# Mutating a minibinder against ThiS

The target is the thiamine biosynthesis protein ThiS from Lactobacillaceae.

Target sequence: MVIVNGQTETGIVGQTITEFLTQRGAPLENIVVERNGDIVHRADFDVTLVAENDKLELISFVGGG

Starting binder sequence: GKKYEVYYAEEGGGYLPIIDLEVENKKYTEKELRKELKLLVIFVVYRFIKKNGVSESKKFLEELEKKLEKQLKKFLDTDKVKVEVEIIIFPQ

Computed backbone of the complex, before any changes:
Amino acid sequence: MVIVNGQTETGIVGQTITEFLTQRGAPLENIVVERNGDIVHRADFDVTLVAENDKLELISFVGGG
Amino acid sequence: GKKYEVYYAEEGGGYLPIIDLEVENKKYTEKELRKELKLLVIFVVYRFIKKNGVSESKKFLEELEKKLEKQLKKFLDTDKVKVEVEIIIFPQ
Repeated sequence: MVIVNGQTETGIVGQTITEFLTQRGAPLENIVVERNGDIVHRADFDVTLVAENDKLELISFVGGG
Repeated sequence: GKKYEVYYAEEGGGYLPIIDLEVENKKYTEKELRKELKLLVIFVVYRFIKKNGVSESKKFLEELEKKLEKQLKKFLDTDKVKVEVEIIIFPQ
């Protein structure tokens, strides 16, 4: 079970952060991802896997910052 | 370290956070750092205000400064971080 912005998500364990964000149409260059209390470096999105019991907090800045 | 200033206006929010940073940076180019600092600061500030409300009190500002310092130290892998926060609150 993974929690994303306080909601349970299924079927995303094993995806990279990039894959996960792309599937939901997130703006990869204008989003902050906090994973289990730690902000994930953008350069690490391609190599950081969503794990079972992860807590992800996402905030995107659409339309300018 | 180098000094940076981040602020953002949330439409309809009635306040303007102004964050002055002094950080050591060994990880990013200047262009990358300005972008990443802006996003990180806005993330932390937005979540802090959403959880606690907004205030101009000394206690509120000190708690937000400490949270920003903690996250910036981890993010930039350095102990050399100084943060000062000011929040201007507009009458509604």

All structures and outcomes here come from comparing computed models of the complex, and none is measured.

## 1. F43L

Problem: Binder F43, on helix 1, rests against target V32, E34, I39, E57 and I59. Will F43L let the binder engage the target more strongly?

Solution: No, far less strongly, the prediction says, so the start remains the working design. The mutant has no reliably placed complex. Leucine is hydrophobic too, but probably cannot cover this broad patch, formed mostly by strands, as the ring does.

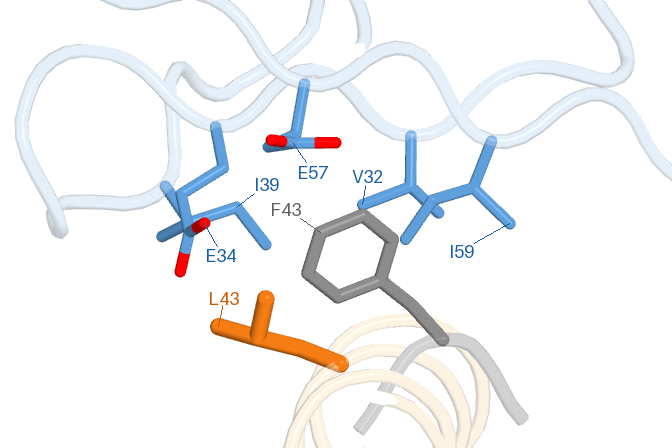
F43L beside target V32, E34, I39, E57 and I59, with the old side chain gray, the new one orange and target residues blue. Only one of the repeated predictions is pictured each time, with dashes for its possible hydrogen bonds; the text goes by what most predictions agree on, which may be fewer bonds.

## 2. E36N

Problem: Binder E36, on helix 1, forms a salt bridge with target R42. How does the E36N mutant fare compared with the working design?

Solution: It is predicted to fare far worse, and its position on the target is uncertain. Asparagine is shorter and neutral, so losing the charge pair is the likely cost.

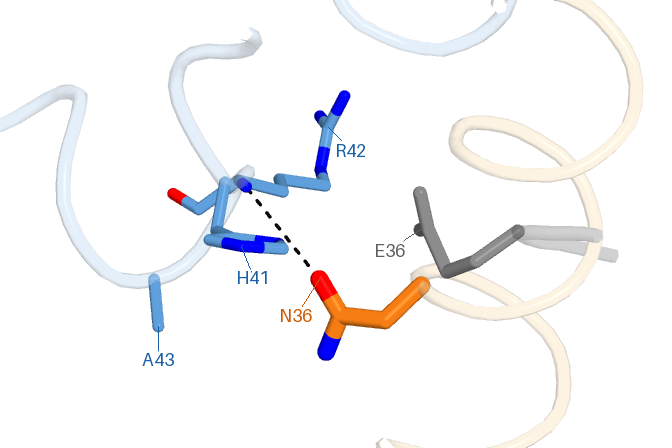
E36N with target H41, R42 and A43.

## 3. I42T

Problem: Binder I42, on helix 1, touches target F61. Judge the I42T mutant: does predicted binding drop?

Solution: No, it holds about steady, and I42 stays. Threonine still meets F61, while binder L39 gains contact with target N30 and binder F43 with target F61. This position apparently does not need a fully hydrophobic side chain.

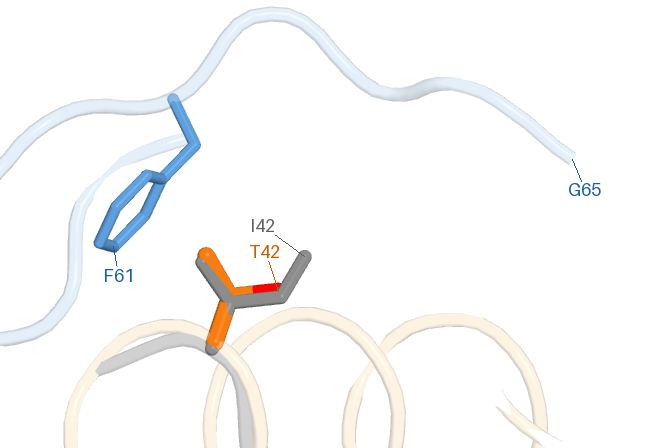
I42T with target F61 and G65.

## 4. K50E

Problem: Binder K50, on helix 1, makes no lasting contact with the target. Will K50E strengthen the modelled interaction?

Solution: No, it is about as strong, and K50 stays. Glutamate finds no regular partner either. The salt bridge from binder R47 to target E34 disappears, with little apparent net cost.

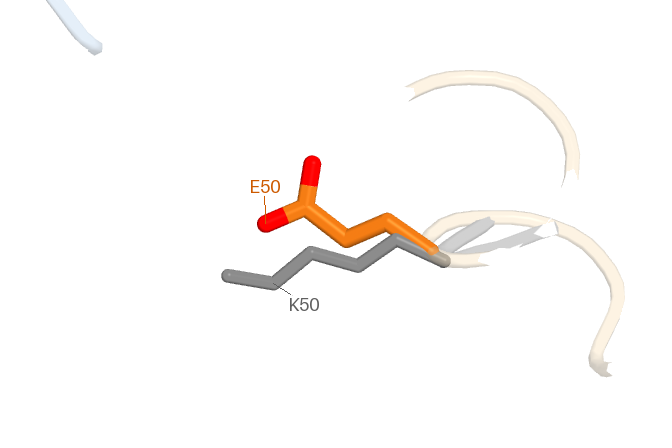
K50E, with no target residue near enough to draw.

## 5. K27R

Problem: Binder K27, in a loop, lies against target H41. How does K27R compare with the working design?

Solution: It fares better in the prediction and becomes the working design. Arginine keeps the H41 contact, adds a hydrogen bond to it and forms a salt bridge with target D44. The charge is unchanged, so the gain probably comes from the reach and multiple hydrogen-bond donors of the guanidinium group.

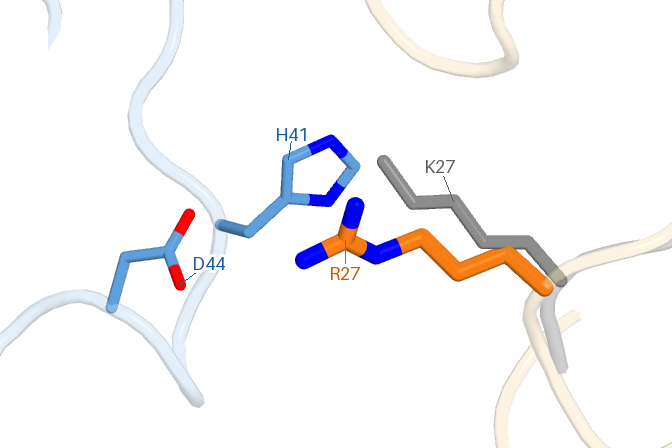
K27R with target H41 and D44.

## 6. R27Q and K35W

Problem: Binder R27 engages target H41 and D44. Binder K35, on helix 1, pairs with the charge of target E29 and hydrogen-bonds to its backbone, but sits near the positive target R42. With R27Q and K35W together, does binding drop?

Solution: Yes, predicted binding drops sharply, and no dependable arrangement emerges. Each mutation removes a positive charge that had an acidic partner, and tryptophan adds bulk. Either or both could be responsible.

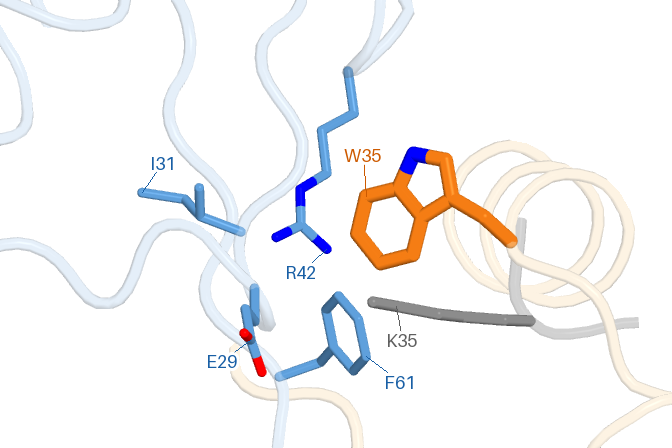
K35W with target E29, I31, R42 and F61.

## 7. L40W

Problem: Binder L40, on helix 1, contacts target I39. Will L40W let the binder hold the target more strongly?

Solution: No, it is expected to hold far less strongly, and the partners cannot be placed with confidence. The large indole ring may not fit the space beside I39.

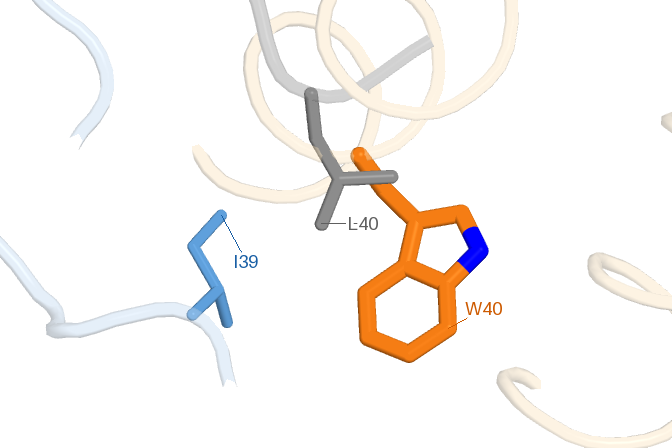
L40W with target I39.

## 8. Y28I

Problem: Binder Y28, in a loop, both leans on and hydrogen-bonds to target H41. How does the Y28I mutant fare?

Solution: Far worse, as computed, with no well-defined binding mode. Isoleucine has neither a ring nor a hydroxyl, features that plausibly suit the flat, polar histidine.

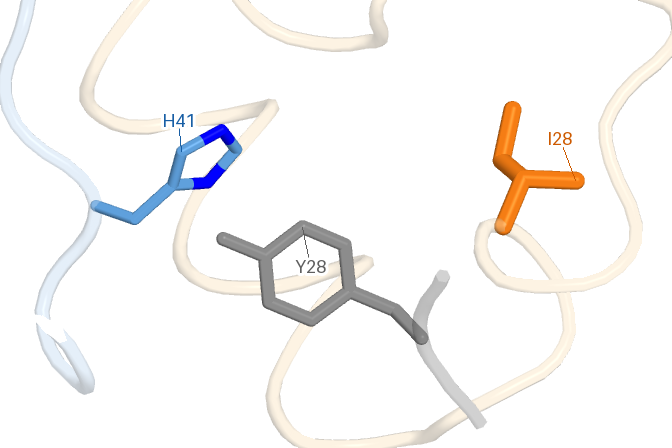
Y28I, overlaid on the working design's pose, with target H41.

## 9. L39I

Problem: Binder L39, on helix 1, sits against target F61. Judge L39I: does modelled binding fall?

Solution: Yes, it falls steeply, leaving no trustworthy contacts to inspect. The two residues are isomers, which points to shape: branching next to the backbone may spoil the fit.

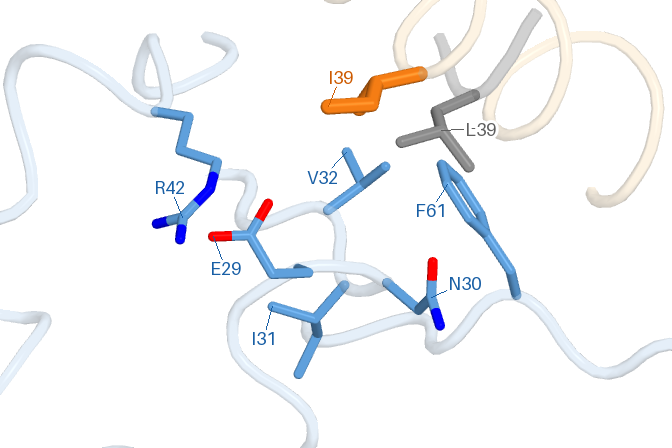
L39I with target E29, N30, I31, V32, R42 and F61.

## 10. Q71R

Problem: Binder Q71, on helix 2, hydrogen-bonds to the backbone of target G37. Will Q71R make the binder engage more strongly?

Solution: No, far less strongly in the model. Arginine forms a salt bridge with target E34, but neither it nor binder K74 now hydrogen-bonds to G37, and binder F43 loses touch with target E57. The new charge pair seems to be bought by disturbing the surrounding interface.

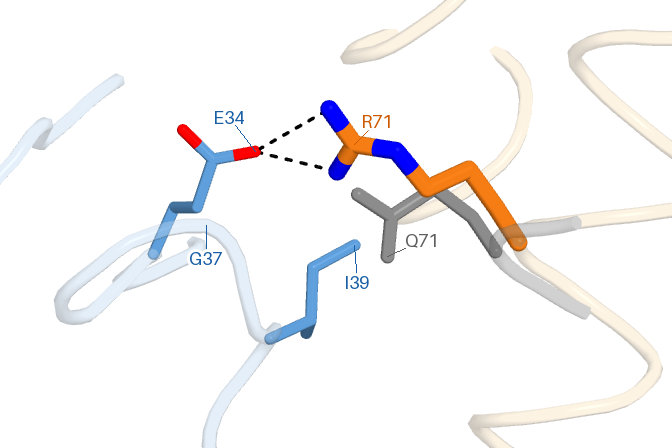
Q71R with target E34, G37 and I39.

## 11. I42N

Problem: Binder I42 still rests on target F61. How does I42N fare against the working design?

Solution: It is predicted to fare better, and N42 joins R27 in the working design. Asparagine keeps the F61 contact, while binder L39 reaches target N30 and binder F43 reaches target F61. Threonine produces the same additions without a benefit, so these contacts do not explain the improvement.

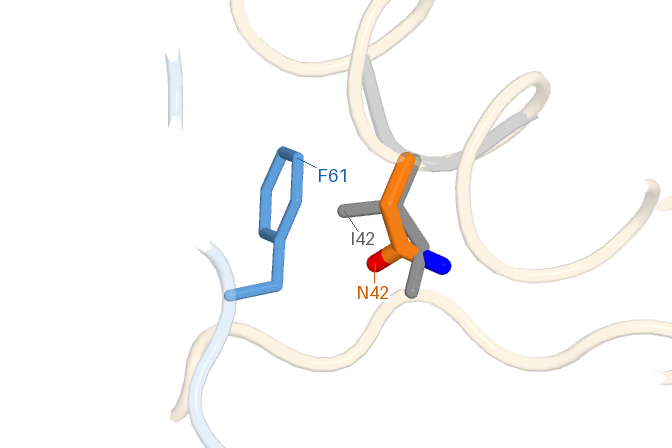
I42N with target F61.

## 12. L39F

Problem: Binder L39 now touches target N30 and F61. Consider L39F: does binding drop?

Solution: Yes, computed binding drops a long way. The ring keeps both contacts and adds target E29, V32 and R42, but binder K35 loses its hydrogen bond to the E29 backbone. The extra bulk may crowd that target loop, so touching more residues need not mean fitting better.

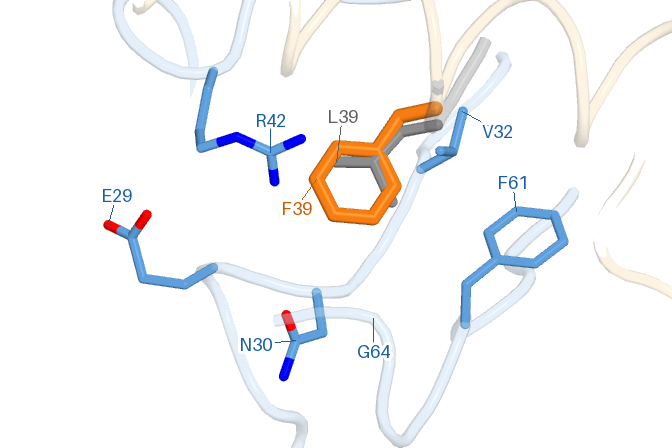
L39F with target E29, N30, V32, R42, F61 and G64.

## 13. E10V and L40V

Problem: Binder E10, in a loop, only grazes target F61, and binder L40 meets target I39. Will E10V with L40V let the binder engage more strongly?

Solution: Yes, more strongly by prediction, and both mutations enter the working design. Binder V10 and Y46 now lie against target F61, and V40 retains I39, although binder Q71 loses its hydrogen bond to target G37. Better hydrophobic cover for F61 may help, as may a smaller residue beside I39, but neither mutation is tested alone.

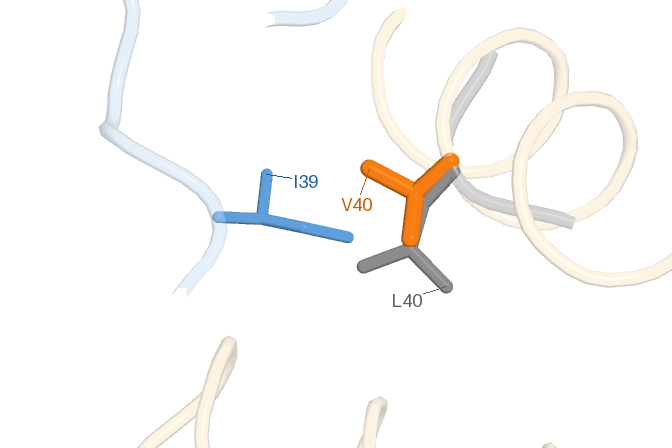
L40V with target I39.

## 14. R27D

Problem: Binder R27 hydrogen-bonds to target H41 and pairs with target D44. How does the R27D mutant fare by comparison?

Solution: It is expected to fare far worse. Aspartate keeps no consistent contact with the target. It is probably too short to replace arginine at H41, and D44 may repel its negative charge.

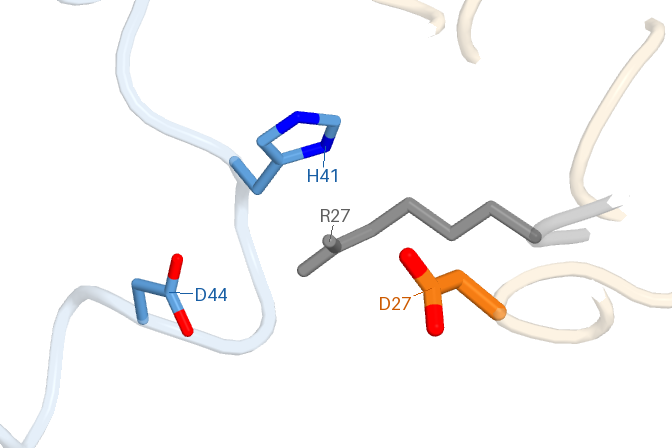
R27D with target H41 and D44.

## 15. Y28Q

Problem: Binder Y28 gives target H41 both packing and a hydrogen bond. Judge Y28Q: does predicted binding drop?

Solution: Yes, it drops greatly. Glutamine only brushes H41, and the salt bridges from binder R27 to target D44 and from binder E36 to target R42 are lost. E36 instead lies against R42 and hydrogen-bonds to its backbone, while binder L39 reaches target V32. Taken with Y28I, this suggests that tyrosine helps hold the region in register, which neither replacement manages.

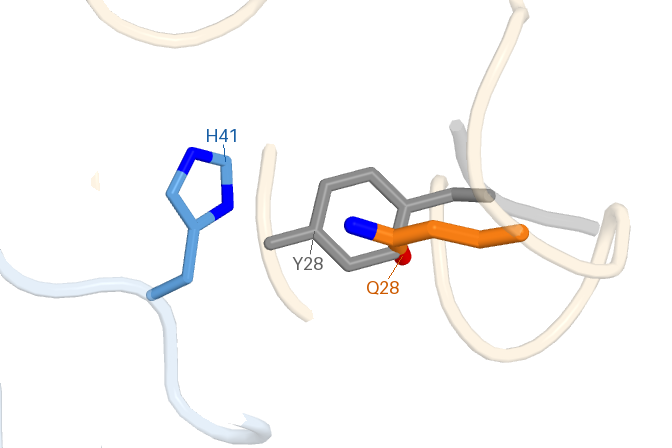
Y28Q with target H41.

## 16. F43I

Problem: Binder F43 now spans target V32, E34, I39, E57, I59 and F61. Will F43I let the binder engage more strongly?

Solution: No, far less strongly according to the model, which finds no convincing placement. As with leucine, a smaller aliphatic side chain seems unable to replace the ring's broad face.

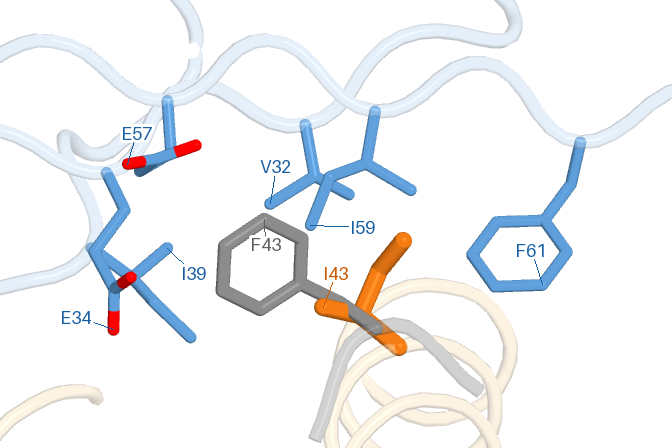
F43I with target V32, E34, I39, E57, I59 and F61.

## What ThiS wants from a binder

The best design is mutant 13, carrying E10V, K27R, L40V and I42N. It is predicted to bind far better than the start, and its interface is modelled with confidence.

Final binder sequence: GKKYEVYYAVEGGGYLPIIDLEVENKRYTEKELRKELKLVVNFVVYRFIKKNGVSESKKFLEELEKKLEKQLKKFLDTDKVKVEVEIIIFPQ

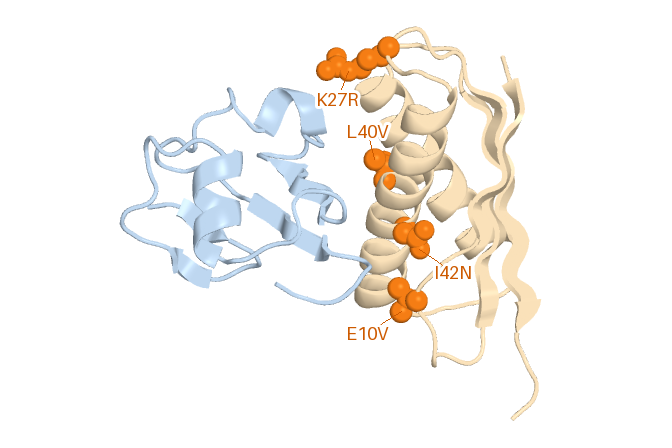
The whole final complex, with the target pale blue, the binder pale orange and side chains that differ from the start as orange spheres.

The predictions favor a closely fitted core on binder helix 1: phenylalanine at 43 across the target's strands, leucine at 39 against target N30 and F61, and a modest aliphatic residue at 40 beside target I39. Binder V10, N42 and Y46 also gather around target F61. At position 42, asparagine does better than isoleucine or threonine, for reasons that remain unclear.

Around this core, they favor arginine at binder position 27 for target H41 and D44, tyrosine at 28 for H41, and glutamate at 36 for target R42. Further modelled contacts join binder K35 to target E29, binder R47 to target E34 and E57, binder K74 to target G37 and D38, and binder F75 to target I39 and H41. None of those binder residues is mutated alone, so their individual worth is unknown.

The predictions disfavor losing the rings at binder positions 28 and 43, an acid at 27, asparagine at 36, isoleucine or phenylalanine at 39, tryptophan at 40 and arginine at 71. On this surface, an added contact or salt bridge appears to be a poor trade when it unsettles the fit of its neighbors.